# Editing a nanobody against a glutamate-rich helical surface

One glutamate stood out on this target: in the starting model, it was ringed by tyrosine and serine hydroxyls from the nanobody. It lay on an acid-rich helical face of a helix-turn-helix conjugative transposon-like domain-containing protein from Bacillaceae, and the sequence used may be just one domain of that protein.

Target: MKEWRRLIEQAQEGHEASREKILEKLEPKINKSLRQTTYQNREDLKQELIIKTLTAIQEFDTRSVPGFWHFVQETAPPKAARQAGK

Starting nanobody: QVQLQESGGGLVQAGGSLRLSCAASGRTSSVVYMGWFRKAPGKEREFVAAIGLYLGSTYYADSVKGRFAFSRDNAKNTVYLQMNSLKPEDTAVYYCVAKTSYSGSIRSESSYNYWGQGTQVTVSS

Predicted complex (target, then binder):
Amino acid sequence: MKEWRRLIEQAQEGHEASREKILEKLEPKINKSLRQTTYQNREDLKQELIIKTLTAIQEFDTRSVPGFWHFVQETAPPKAARQAGK
Amino acid sequence: QVQLQESGGGLVQAGGSLRLSCAASGRTSSVVYMGWFRKAPGKEREFVAAIGLYLGSTYYADSVKGRFAFSRDNAKNTVYLQMNSLKPEDTAVYYCVAKTSYSGSIRSESSYNYWGQGTQVTVSS
Repeated sequence: MKEWRRLIEQAQEGHEASREKILEKLEPKINKSLRQTTYQNREDLKQELIIKTLTAIQEFDTRSVPGFWHFVQETAPPKAARQAGK
Repeated sequence: QVQLQESGGGLVQAGGSLRLSCAASGRTSSVVYMGWFRKAPGKEREFVAAIGLYLGSTYYADSVKGRFAFSRDNAKNTVYLQMNSLKPEDTAVYYCVAKTSYSGSIRSESSYNYWGQGTQVTVSS
């Protein structure tokens, strides 16, 4: 858990490589969620989970319980975004 | 899939500029990076540049840093590669590529799921 805290703190400070690393590390959990969803909805869910993850990085208190993946799942996506930068 | 259509290639004199475009269509929300590889005669295919579609981070091969720059039009699912200060060694077929996973090296051609047909860039002396 110390590794996750440091990685999230670096991402909160604006380190783009840390944000990419977080998405890479969460990709197995994202894929698990996609497999639990119908094929036709998987593209939309993937986009939503990526956007939720990016939003959650900014909002997460690194001292909180439960952990970051749980927080991502509870984070609402920004209403205007379908991809970062759109 | 995802379909990729390149445009903007052509013939230009050394020191000149071109702008390549790549429009993506199909199931594009799954794409996390778009980029370019190039194949010059007698050489292996090599990484040129990539952009993260969610993060906006850009990556360049050392040989093009400072000369090439990405931009994008989010409304059109289109990325652009501005190529300035072109040299004869930039002559190649340029392939637009798309990657659907954050795993794997962004510089490795095997990490890219979708490939365009290629557009020729020729830089004359």

Every structure here was computed, and every verdict on binding came from a prediction about the interface, not a measurement. Numbering is sequential along each chain, with no antibody scheme applied.

That glutamate was the target's E20, hydrogen-bonded by the binder's Y33, S57 and Y59. The binder's CDR1 loop also met target E43, K46 and Q47, while CDR3 reached E27. Each mutant was built from, and compared with, the best design so far, called the working design.

## 1. Y54E

Y54E was a large loss for predicted binding. In CDR2, the binder's tyrosine had rested against target Q47, I50, Q83 and A84. With glutamate, the model found no convincing way to seat the binder. Trading a broad ring for a negative charge probably suited neither the nonpolar I50 nor the acidic face around it.

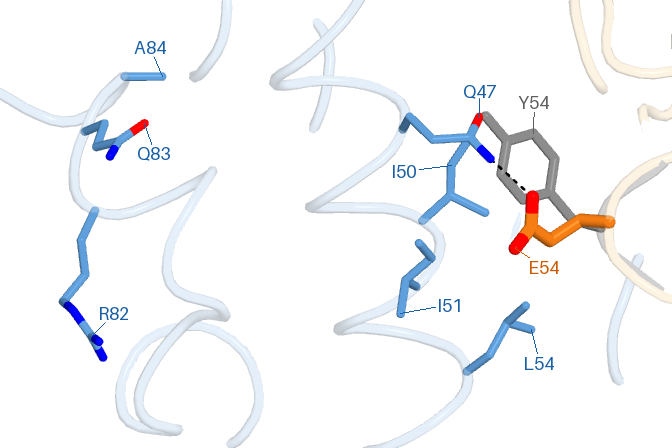
Y54E near target Q47, I50, Q83 and A84, with the old side chain gray, the new one orange and target residues blue. Dashes in these pictures mark polar contacts in a single prediction; the text goes by what most predictions agree on, which may be fewer bonds.

## 2. V32I

Introduced into the working design, V32I lowered predicted binding. This CDR1 valine had only grazed target K46 and I50, and isoleucine added just a faint touch on E27. Meanwhile, binder S29 stopped packing against Q47, and S30 lost its backbone hydrogen bond to K46. The extra bulk may have nudged the loop out of place.

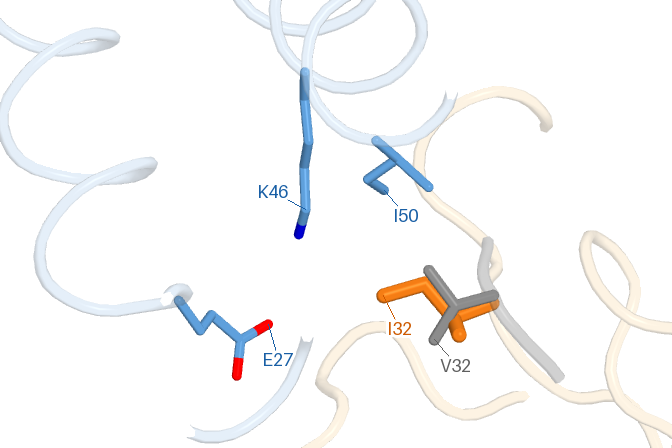
V32I beside target E27, K46 and I50.

## 3. Y54L

Once Y54L was introduced, the nanobody became a much weaker binder in the prediction. Again, no reliable pose emerged to replace the one with tyrosine against target Q47 and I50. Leucine is hydrophobic but branched, so greasiness alone did not seem to be enough here.

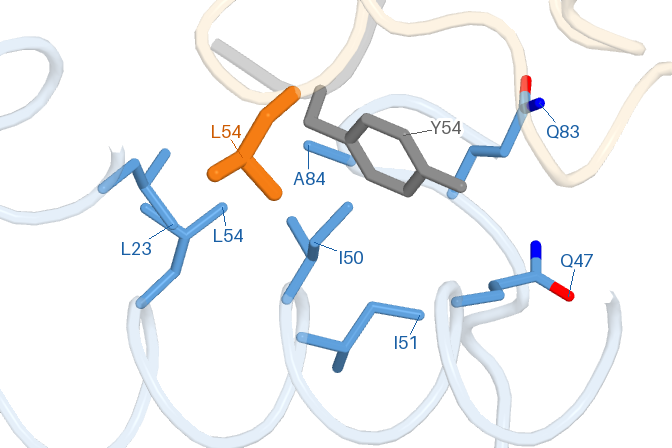
Y54L laid onto the earlier design's pose, near target L23, Q47, I50, I51 and L54.

## 4. S57R

With S57R, the binder was predicted to hold the target more tightly. The CDR2 serine had made a hydrogen bond to target E20. Arginine formed a salt bridge there and also lay against E16 and A17. Its length and positive charge plausibly suited this acidic stretch of helix, and the edit joined the working design.

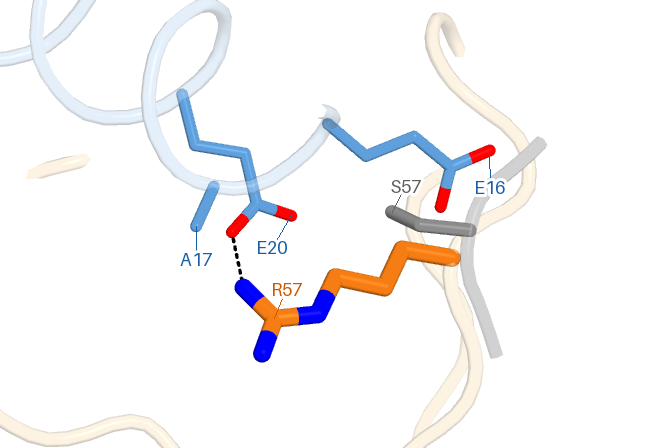
S57R with target E16, A17 and E20.

## 5. V32L

Predicted binding after V32L was weaker. Like isoleucine, leucine only brushed target E27, K46 and I50. Binder L55 gained packing on L23 and Y102 on E27, but CDR1 suffered: R27 left target Y39, S29 left Q47, and S30 lost its backbone bond to K46. Both larger side chains seemed to unsettle the loop.

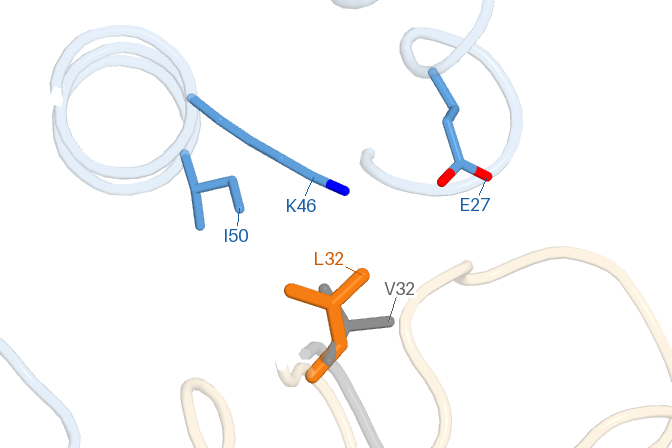
V32L alongside target E27, K46 and I50.

## 6. Y54N

Y54N was a predicted loss for binding. Asparagine hydrogen-bonded to target Q47 but gave up the ring's packing on Q47 and I50. CDR1 shifted too: binder T28 and S29 lost their hydrogen bonds to target E43, although S29 found one to D44 and S30 settled against E43. The new polar contact may have softened the loss of the ring without making up for it.

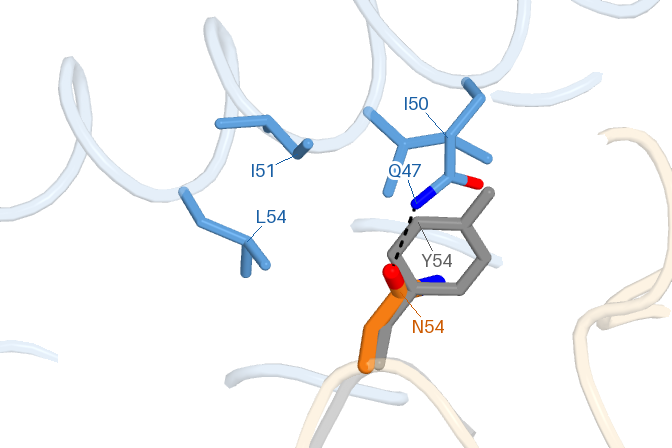
Y54N near target Q47, I50, I51 and L54.

## 7. R27Y

Placed in the working design, R27Y produced a drop in computed binding. The binder's CDR1 arginine had lain against target Y39 and E43, and tyrosine kept only E43. A long, flexible, positive side chain was probably a better fit beside that glutamate than a rigid, neutral ring.

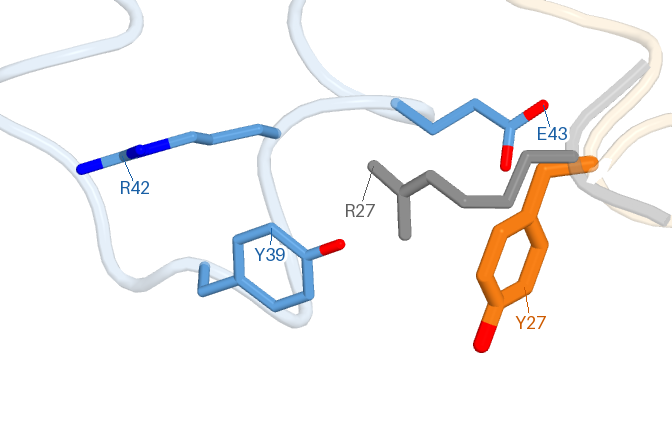
R27Y with target Y39, R42 and E43.

## 8. Y102S

Y102S made the nanobody a far weaker predicted binder. The CDR3 tyrosine had packed against target L23 and E24 while its backbone hydrogen-bonded to E27. With serine, the model could not place the binder with any confidence. So small a side chain presumably left that patch of helix uncovered.

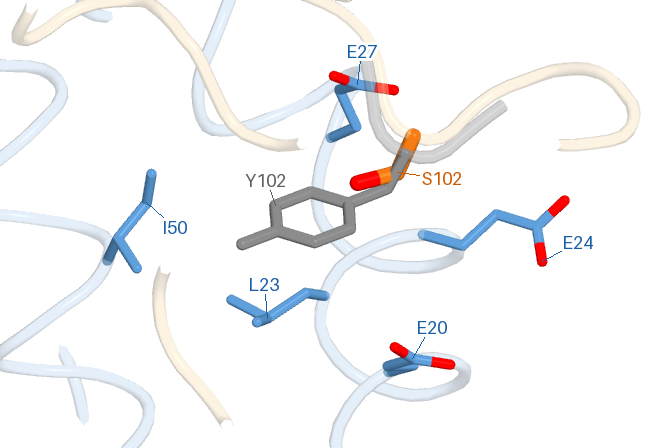
Y102S laid onto the earlier design's pose, near target E20, L23, E24, E27 and I50.

## 9. T28D

The T28D variant was expected to bind the target more loosely. Threonine's backbone had hydrogen-bonded to target E43, which aspartate scarcely reached. Next door in CDR1, S29 lost its own backbone bond to E43, and R27 came away from target Y39. Repulsion between the new carboxylate and E43 was a likely cause.

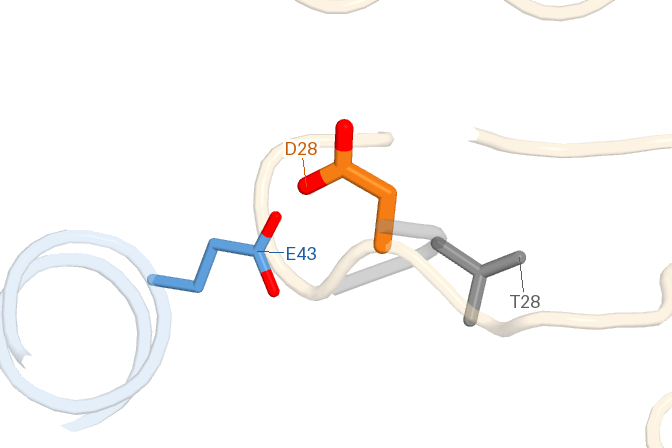
T28D next to target E43.

## 10. L55T

Binding after L55T was predicted to be stronger. The CDR2 leucine had packed against target R19, E20 and L54. Threonine let go of R19 and L54 but stayed against E20 and added a hydrogen bond to it. Giving that carboxylate a hydroxyl partner was apparently worth more than the lost packing. The working design now carried L55T/S57R.

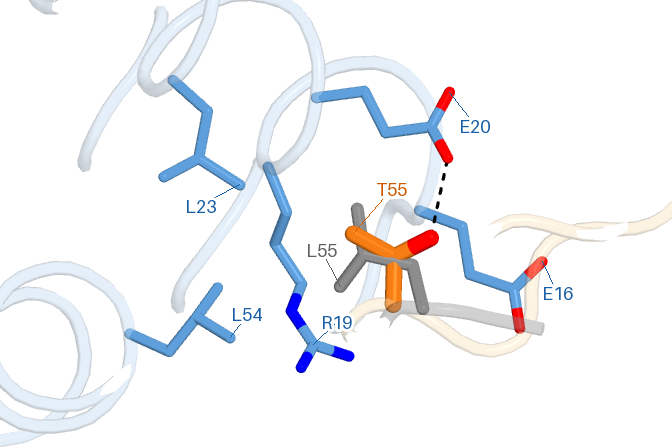
L55T among target E16, R19, E20, L23 and L54.

## 11. Y102F

Y102F was a setback for predicted binding. Phenylalanine kept the packing on target L23 and E24 and the backbone bond to E27, and added packing on E27 and I50. Far away, binder R27 lost a hydrogen bond to the backbone of target Y39. The local contacts did not explain the decline, though tyrosine's hydroxyl may suit these acidic surroundings.

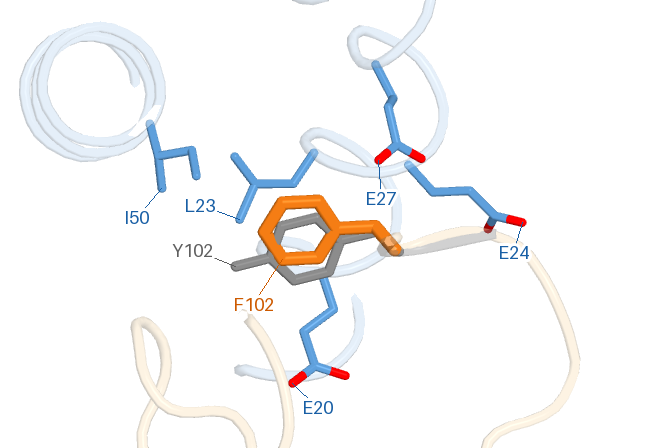
Y102F with target E20, L23, E24, E27 and I50.

## 12. S29K

Added to the working design, S29K produced a gain in predicted binding. Lysine gave up serine's side-chain hydrogen bond to target E43, but kept the backbone bond and the packing on E43 and Q47. It also reached D44, lying against it and forming a salt bridge. Pairing with another acid probably drove the gain, and the working design became S29K/L55T/S57R.

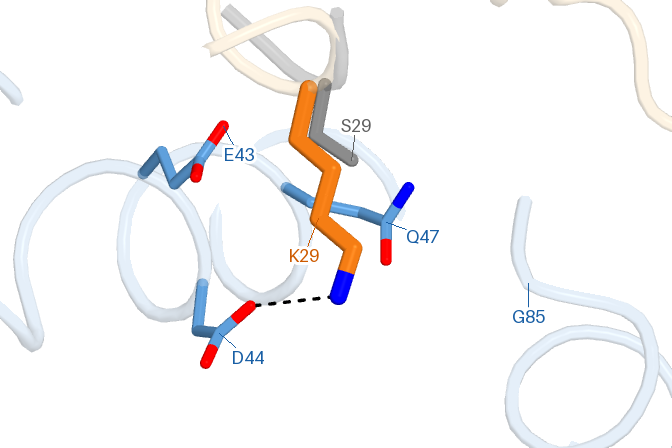
S29K with target E43, D44 and Q47.

## 13. Y102I

Once Y102I was in place, the modelled binder became much weaker. Isoleucine still met target L23 and E24, kept the backbone bond to E27 and packed against it too. Binder S101 lost its hydrogen bond to E27, while S103 gained packing on E24 and R27 a salt bridge to E43. These shifts hardly explained so large a fall, but a branched side chain may be a poor substitute for a flat ring.

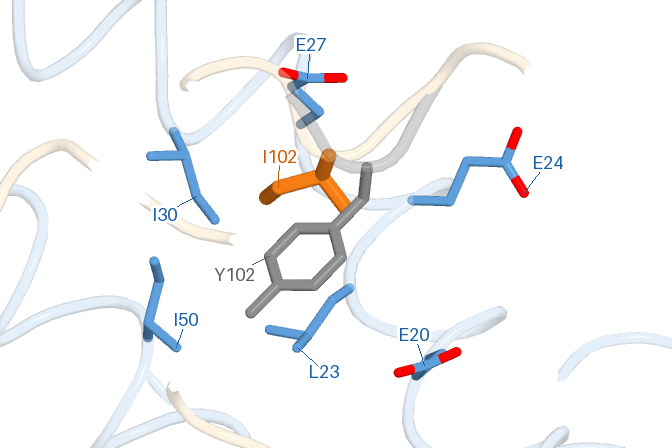
Y102I near target E20, L23, E24, E27, I30 and I50.

## 14. V32Q

With V32Q, the binder was predicted to grip the target far more loosely. Glutamine, like valine, only skimmed target K46 and I50. The backbone bond from binder S30 to K46 disappeared, as it had with isoleucine and leucine. Valine's job therefore looked structural, and a replacement both larger and polar may have disturbed CDR1 most.

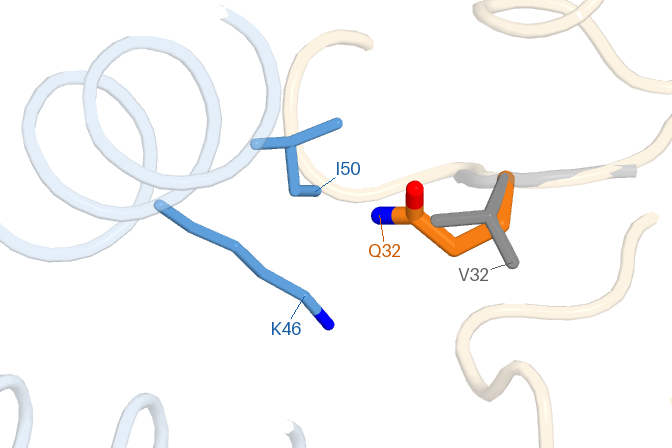
V32Q beside target K46 and I50.

## 15. L53D

Computed binding after L53D was weaker. Neither side chain at this CDR2 position kept up any contact with the target. Even so, binder T28 and K29 lost their backbone bonds to target E43, and R57 lost its salt bridge to E20. The effect was presumably indirect, through loop shape or added negative charge.

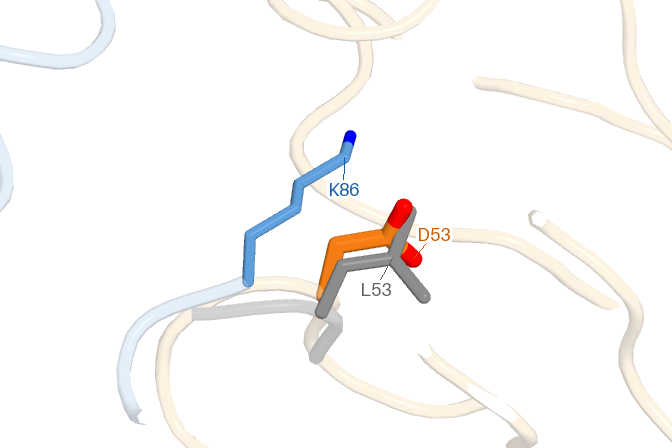
L53D with target K86.

## 16. Y54F

Y54F was a loss for modelled binding. Phenylalanine sat against target Q47, I50 and I51, just as tyrosine did in the working design, so the contacts offered no explanation. Removing the hydroxyl alone carried a cost, though a milder one than glutamate or leucine had brought in the starting design.

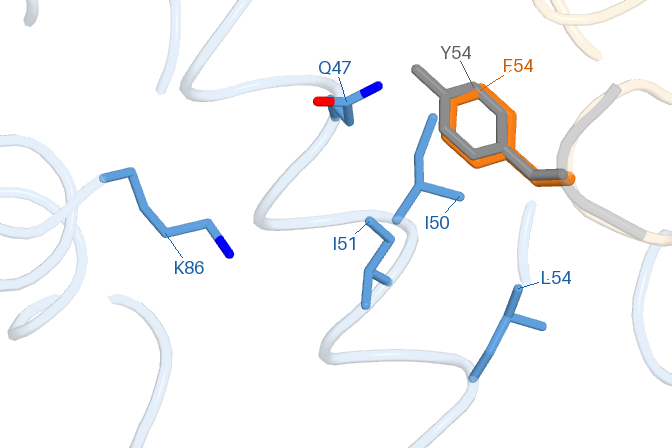
Y54F near target Q47, I50, I51 and L54.

## 17. Y102R

Introduced into the working design, Y102R produced a large loss in predicted binding. The contacts looked favorable and did not account for it. Arginine formed a salt bridge with target E20, packed against L23, E24 and E27, and kept the backbone bond to E27, while binder R27 gained a salt bridge to E43. Since serine and isoleucine also fared much worse than phenylalanine, the aromatic ring seemed to matter more here than charge.

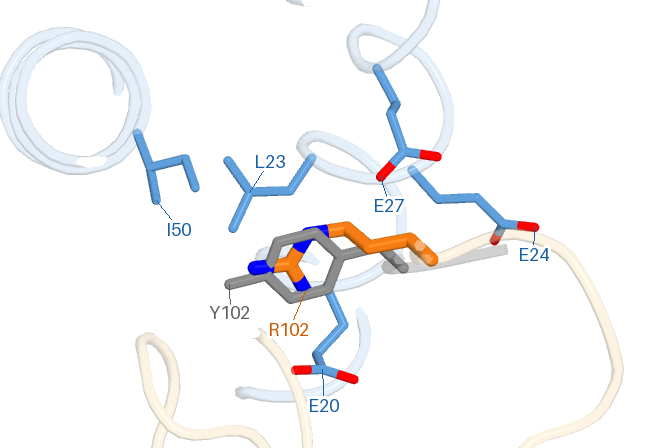
Y102R with target E20, L23, E24, E27 and I50.

## What this target wants

The best design was S29K/L55T/S57R. It had a confidently modelled interface and was predicted to bind far better than the starting nanobody.

Final nanobody: QVQLQESGGGLVQAGGSLRLSCAASGRTKSVVYMGWFRKAPGKEREFVAAIGLYTGRTYYADSVKGRFAFSRDNAKNTVYLQMNSLKPEDTAVYYCVAKTSYSGSIRSESSYNYWGQGTQVTVSS

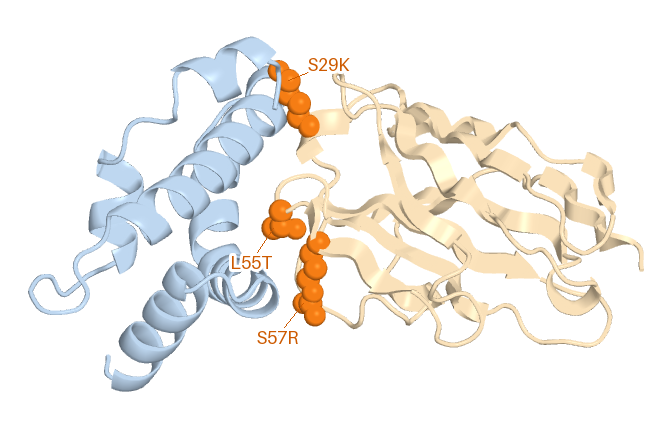
The whole final complex, with the target pale blue, the binder pale orange and side chains that differ from the start as orange spheres.

The predictions favored hydrogen-bond donors and positive charges facing the target's acids. Target E20 was met by binder Y33, T55, R57 and Y59, with a small hydroxyl side chain preferred at 55 and a long basic one at 57. Around target Y39, E43 and D44, the favored binder residues were arginine at 27 and lysine at 29, with the backbone of T28 and K29 bonded to E43. Binder S101 and S103 held target E27, and S30 and T100 made backbone bonds to K46, though none of these was edited.

The predictions also favored keeping both tested tyrosines: binder Y54 over target Q47, I50 and I51, and binder Y102 over target L23 and E24. No substitute matched either, not even phenylalanine. At binder position 32, compact valine beat every larger side chain tried, despite hardly meeting the target.

The edits to avoid, by these predictions, were new acids at binder positions 28, 53 or 54, added bulk at 32, a ring in place of R27, and above all the loss of the ring at 102. Positive charge helped where it replaced a serine within reach of a target acid, but even a new salt bridge did not pay for that tyrosine.